The site on this TetR-family transcriptional regulator from Desulfobaculum is a helical surface crowded with carboxylates, with a few basic and hydrophobic side chains among them. Carboxylates are costly to pull out of water, and a nanobody that covers them has to repay that cost.

The target sequence: MTQQKILEAAARLFSERGFASTPTSLLAREAGISEGSIYRHFSSKDEIFLHLIRDLRQELENAIDAVLEESTPLGGFGQISSILEEYSAFVRKNSRYFSLIFRDAPLRAGHGDTELQDELAAIHDYIHDCILEVLKRGADEGTIRNDIDVKTVCTMVCSLVLGMTRMRYFGYLSEDQVDPAAVRSHLELFLRPTKKW

The starting nanobody: QVQLQESGGGLVQPGGSLRLSCAASGRIFSFYDMSWFRQAPGKEREFVATASGEDGSTFYADSVQGRFTVSRDNAKNTVYLQMNSLKPEDTAVYYCAIGRYYSPSGRYHYWGQGTQVTVSS

The two are predicted to dock like this:
Amino acid sequence: MTQQKILEAAARLFSERGFASTPTSLLAREAGISEGSIYRHFSSKDEIFLHLIRDLRQELENAIDAVLEESTPLGGFGQISSILEEYSAFVRKNSRYFSLIFRDAPLRAGHGDTELQDELAAIHDYIHDCILEVLKRGADEGTIRNDIDVKTVCTMVCSLVLGMTRMRYFGYLSEDQVDPAAVRSHLELFLRPTKKW
Amino acid sequence: QVQLQESGGGLVQPGGSLRLSCAASGRIFSFYDMSWFRQAPGKEREFVATASGEDGSTFYADSVQGRFTVSRDNAKNTVYLQMNSLKPEDTAVYYCAIGRYYSPSGRYHYWGQGTQVTVSS
């Protein structure tokens, strides 16, 4: 209960003020507890931040895994489309946490925080690895074309999933500008099996 | 959610053998590495063995080369460690780790809870 109150206050304050601009005394006041109580649960503000990122990663992995199981009957391109839709919905639902992922975490990771670098890489890698598995299985099963360089296409598709979602998050791209159904149909054109001559 | 469950630890006399198993529940990709680490009391966790997901190759720490054999069963999402010719210095908690190796920290995606191996007369 107390730990969760600290994490909720941190998510709000870090997203609103930035990590560097949020002292632990402000966290304590927002959570309605003493600063000493924070340190009974977390050894540092850095540990609180890492805990937020790690929790979000676990929730994201659970969400993507559930979508992969549910979308198996749709075939390879259908599963990739489902990953894009789920990641986008997850980012919208967790927008406060994703302000940390997109803004504060990259800055802090760039200054030698190896655990944070690992957590950010793990988020990226899970989406990448899900797409790679779908492309490999789809090619083997005939639901994805088998005449592609799987590594290159995985990178392209992963970049599309991550990039479109980030653009939507920051308001650079709206659904009125790019229809989700059109994205899905063009993914199909790109990935569907081709006839052999 | 991925969870790892080690088993097969116990008490054994020097020269004896044990076989450790680690089964993963949840989504494990076939290209992930499956590895064993160990931690003796008061020491840092150290690498023991890896079964690579990419090409099936195996790698061992010098201290266990020739005595330990790692293998994996991708259909069961399980990695095994056959430990022969056990010595007192092999006494440790043994952990399995599955996933990508994260170079800056030396960490893997998923870790088990550990299983105790004790080698004493």

None of these binders was made or assayed, so structures and outcomes alike are computed. Numbering runs sequentially along each chain rather than by an antibody scheme. Each mutant was built on, and compared with, the best design so far, which I call the baseline.

With Y32H, the predicted affinity of the binder for the target fell sharply. Tyr32, in CDR1, had lain against the target's Asp129 and hydrogen-bonded to it, whereas the mutant could not be placed reliably. Histidine is shorter and may not reach a carboxylate that the phenolic hydroxyl can.

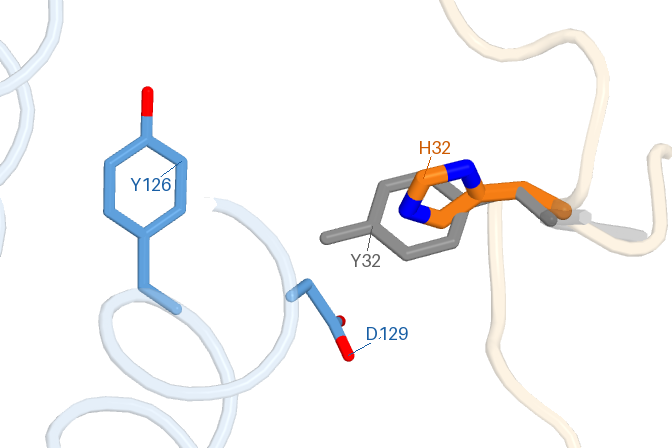
Y32H, overlaid on the earlier pose, with the old side chain gray, the new one orange and the target's Tyr126 and Asp129 blue. Each close-up shows one of several predicted models, with close polar atoms joined by dashes; some don't hold up in repeat predictions, and the text doesn't count them.

After F29L, the binder was expected to bind more loosely. The CDR1 ring had rested on the target's Asp129, Cys130 and Glu133. Leucine gave no convincing binding mode, leaving no new contacts to explain the loss.

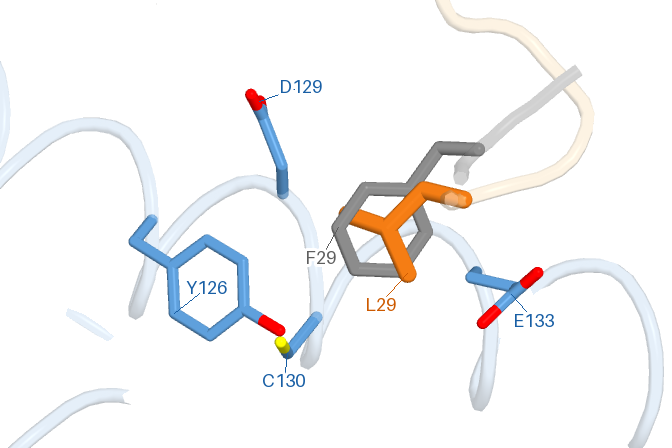
F29L beside the target's Tyr126, Asp129, Cys130 and Glu133.

The computed verdict on F29V+Y102S was improved binding, and this mutant became the baseline. Val29 kept the contact with the target's Glu133, while Ser102 in CDR3 gave up the tyrosine's packing against Asp118, Ala121 and Ala122. The nanobody shifted: its Arg27 left the target's Leu68 and gained a hydrogen bond to Tyr126 and a salt bridge to Glu133, and its Ser30 formed a backbone hydrogen bond with that same glutamate. Smaller side chains may have allowed a better polar fit, but neither swap can be credited alone.

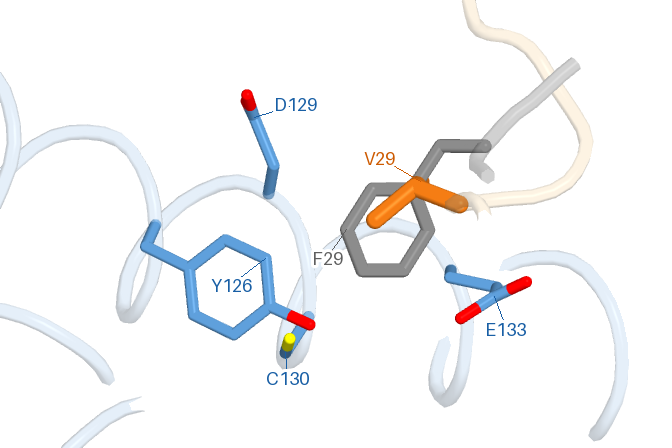
F29V with target residues Tyr126, Asp129, Cys130 and Glu133.

The modelled grip of the F31L+S103R mutant loosened greatly. Phe31 in CDR1 had covered the target's Asp129, Leu132 and Glu133, while Ser103 in CDR3 only grazed Asp125 and Asp129. No dependable pose remained. I suspect the loss of the broad aromatic face, though the bulky arginine could have contributed.

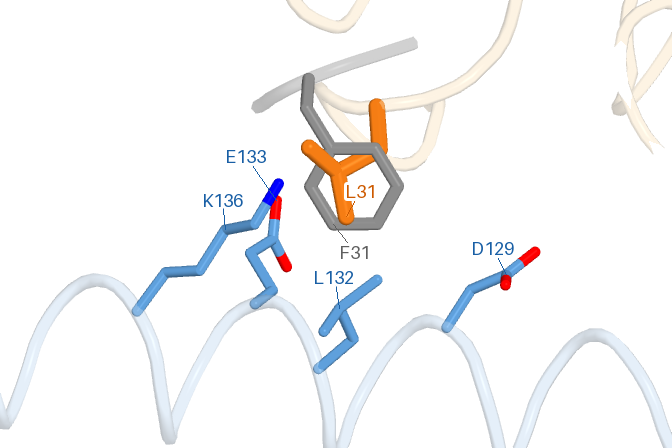
F31L near the target's Asp129, Leu132, Glu133 and Lys136.

With E54Y+R107H, predicted affinity dropped steeply. Both original residues had formed salt bridges, Glu54 of CDR2 with the target's Lys136 and Arg107 of CDR3 with its Asp118. Tyrosine is neutral and histidine mostly so, which may be why the mutant found no clear position on the target.

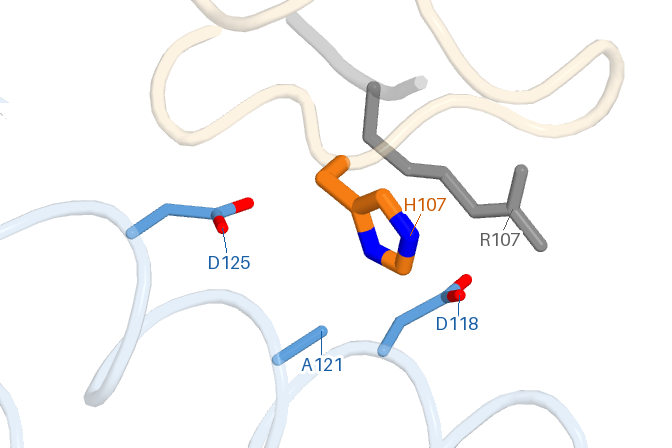
R107H with the target's Asp118, Ala121 and Asp125.

After S103H+H109I, both in CDR3, the binder was predicted to hold less tightly. His109 had hydrogen-bonded to the target's Glu61 and packed against it, Ala122 and Tyr126. Isoleucine merely brushed Arg57 and Glu61, and the binder's His103 found no lasting partner. Nearby, the binder's Pro104 and Ser105 let go of the target's Asp125 as Arg107 paired with it. Losing a polar ring at 109 plausibly hurt, although that swap was not isolated.

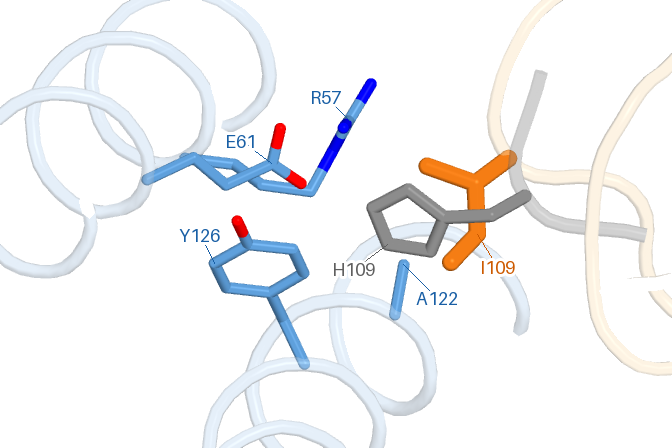
H109I among target residues Arg57, Glu61, Ala122 and Tyr126.

For E54L+S105R, the computed verdict was weaker binding. Leu54 hardly reached the target's Lys136 and could form no salt bridge. In CDR3, Arg105 traded the serine's hydrogen bonds to the target's Asp125 for a glancing touch on Asp118. The binder's Arg100 and Arg107 both gained salt bridges to Asp125, the latter abandoning Asp118, but these apparently did not make up the deficit.

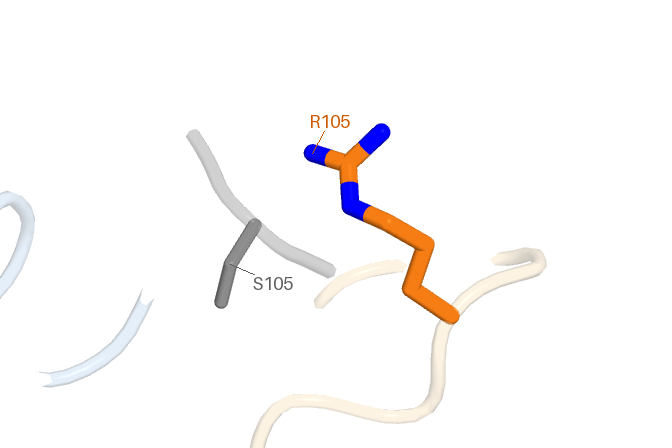
S105R, with the earlier binder laid onto the new pose and no target residue near enough to draw.

The predicted grip of the Y110V mutant loosened. Tyr110 in CDR3 had only skimmed the target's Glu61 and Tyr126, and valine made no stable contact. The binder's Pro104 also came off the target's Asp125 and His128, and its Ser105 lost a backbone hydrogen bond, so the tyrosine may have helped to position the loop.

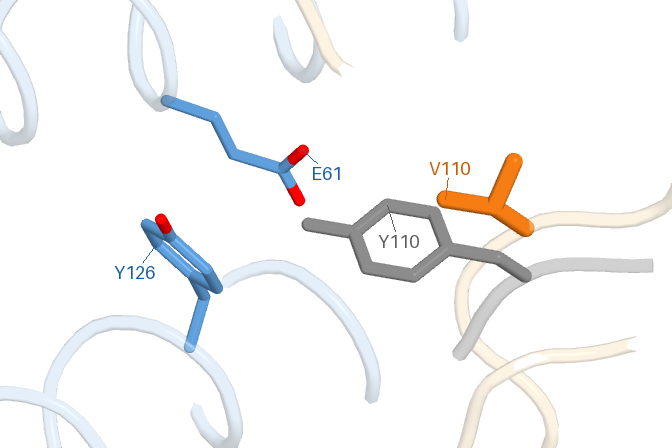
Y110V beside the target's Glu61 and Tyr126.

With S103W, predicted affinity stayed about where it was, and the baseline was kept. Serine had been marginal to the interface, and tryptophan settled on nothing, suggesting that there was room for bulk but little to gain from it. Elsewhere in the binder, Val29 gained packing while Arg27 and Pro104 lost some.

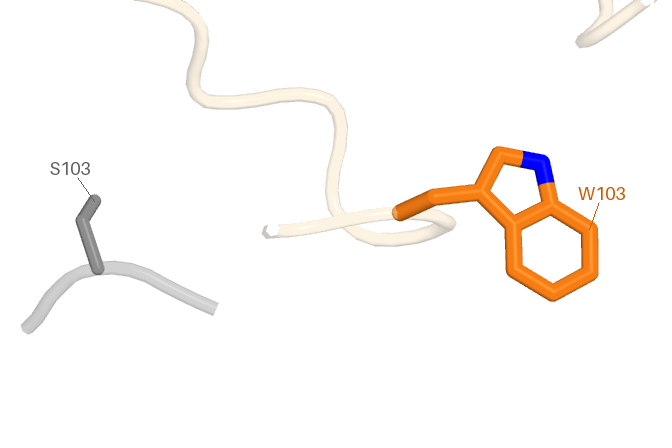
S103W, with the earlier binder superposed on the new pose and no target residue within drawing range.

After F31L+Y110L, the binder was expected to bind far more loosely. It lost both the ring lying over the target's Asp129, Leu132 and Glu133 and the one lightly touching Glu61 and Tyr126, and its placement became uncertain. Both mutants carrying F31L had now fared badly, which pointed to Phe31 without isolating it.

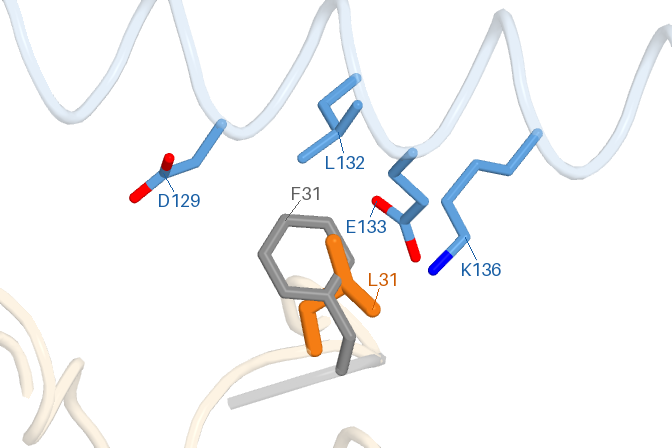
F31L with target residues Asp129, Leu132, Glu133 and Lys136.

The computed verdict on R27S+S103V was much weaker binding. Arg27 in CDR1 had bridged the target's Asp65 and Glu133 while hydrogen-bonding to Tyr126, and the mutant had no trustworthy pose. Since the binder's position 103 had made little contact and tolerated tryptophan, the missing arginine was the likelier cause.

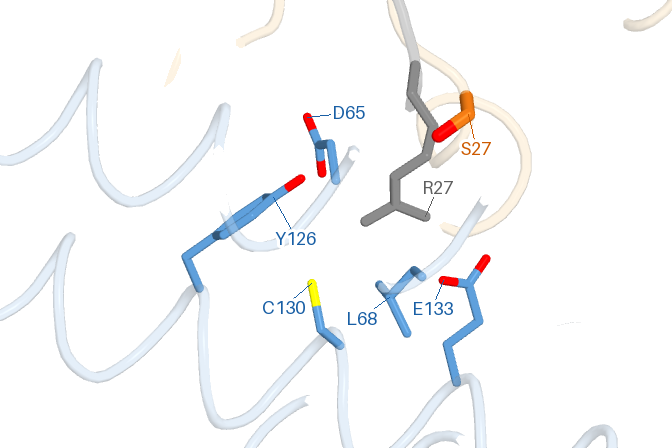
R27S, overlaid on the earlier pose, with the target's Asp65, Leu68, Tyr126, Cys130 and Glu133.

The modelled grip of the R27N mutant loosened drastically. Again no reliable complex emerged, this time from a single swap. Asparagine can donate hydrogen bonds, but it has neither the charge nor the length of arginine, both presumably needed to span the target's Asp65 and Glu133.

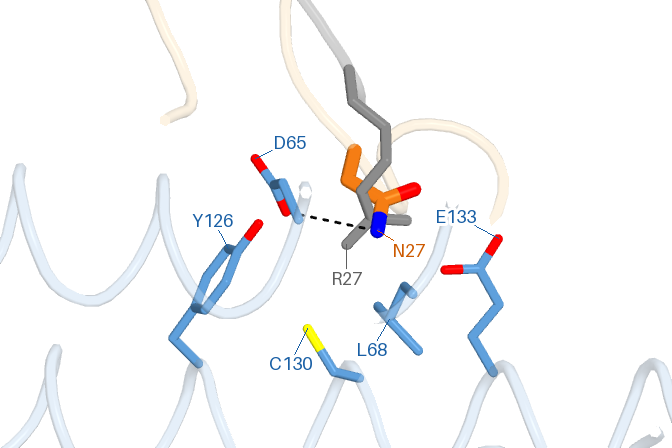
R27N near the target's Asp65, Leu68, Tyr126, Cys130 and Glu133.

With H109Y, predicted affinity rose sharply, and the mutant became the baseline. In place of the histidine's hydrogen bond to the target's Glu61, Tyr109 made one to Asp125, packed against Asp125 and Ala122, and formed a backbone hydrogen bond with Arg57. The binder's Gln1 took over Glu61, and its Arg107 settled against the target's Ala121, although Pro104 and Ser105 in the same loop lost contacts. The longer phenol seemed to suit this spot by covering an alanine while reaching a carboxylate.

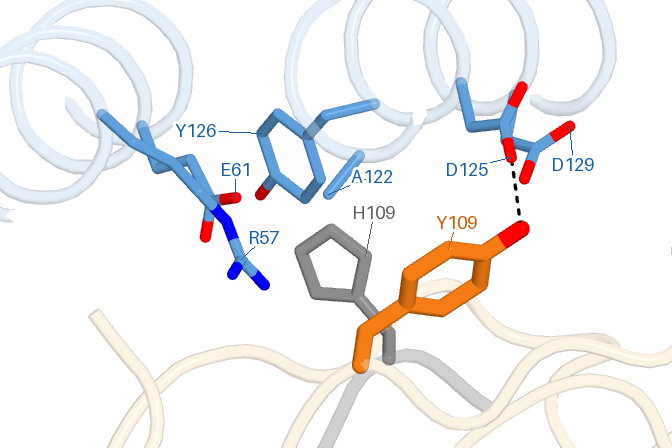
H109Y among the target's Arg57, Glu61, Ala122, Asp125, Tyr126 and Asp129.

After R27I+F31E, the binder was predicted to bind much more weakly. Isoleucine removed the charge that had paired with the target's Asp65 and Glu133, and glutamate put an acid where a ring had lain on Asp129, Leu132 and Glu133. The mutant could not be positioned with any certainty, and either lost attraction or new repulsion could account for that.

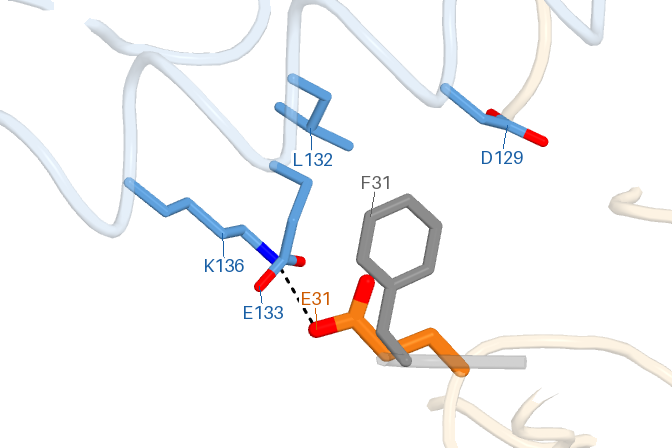
F31E beside the target's Asp129, Leu132, Glu133 and Lys136.

For Y109Q, the computed verdict was far poorer binding. Glutamine only grazed the target's Asp125 and Asp129, and the contacts that the binder's Gln1 and Arg107 had gained with the tyrosine disappeared. A flexible hydrogen-bond donor was apparently no substitute for one mounted on a rigid ring.

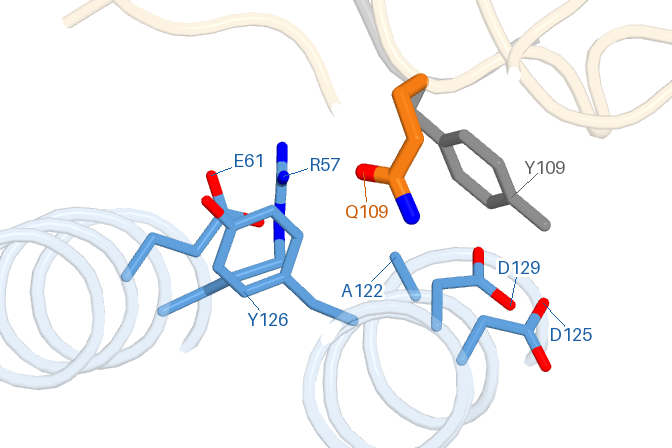
Y109Q with target residues Arg57, Glu61, Ala122, Asp125, Tyr126 and Asp129.

The best design overall carried F29V+Y102S+H109Y. It was predicted to bind far better than the start, although its modelled interface was only moderately certain.

Its sequence: QVQLQESGGGLVQPGGSLRLSCAASGRIVSFYDMSWFRQAPGKEREFVATASGEDGSTFYADSVQGRFTVSRDNAKNTVYLQMNSLKPEDTAVYYCAIGRYSSPSGRYYYWGQGTQVTVSS

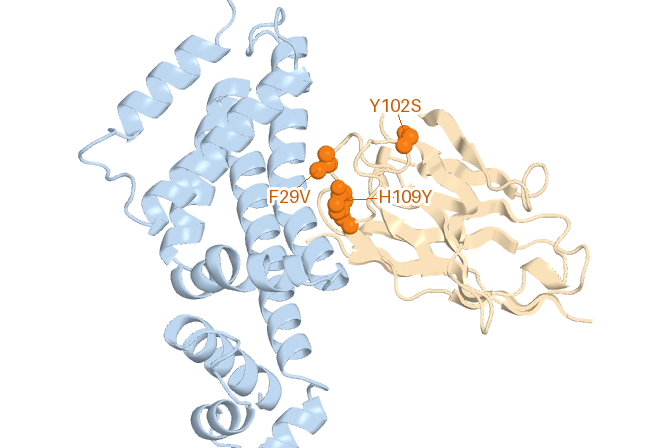
The whole final complex, with the target pale blue, the binder pale orange and the side chains changed by F29V+Y102S+H109Y as orange spheres.

Taken together, the predictions favored a binder that met this target's carboxylates with well-placed arginines and tyrosines. Single swaps made the clearest case for a long cation at binder position 27, between the target's Asp65 and Glu133, and for tyrosines at 32, 109 and, less strongly, 110, facing its Asp129, Asp125 and Glu61 respectively. Paired swaps suggested keeping an aromatic ring at 31 over the target's Leu132, an acid at 54 opposite its Lys136, and arginine at 107 near its Asp125. The binder's Arg100 paired with the target's Asp129 but was never varied.

Valine at 29 and serine at 102 were favored together, yet leucine alone at 29 was not, so smaller was no general rule. Bulk at 103 bought nothing. The predictions argued against shortening the interface tyrosines, neutralizing the salt bridges and, more tentatively, pointing an acid into the target's acidic patch.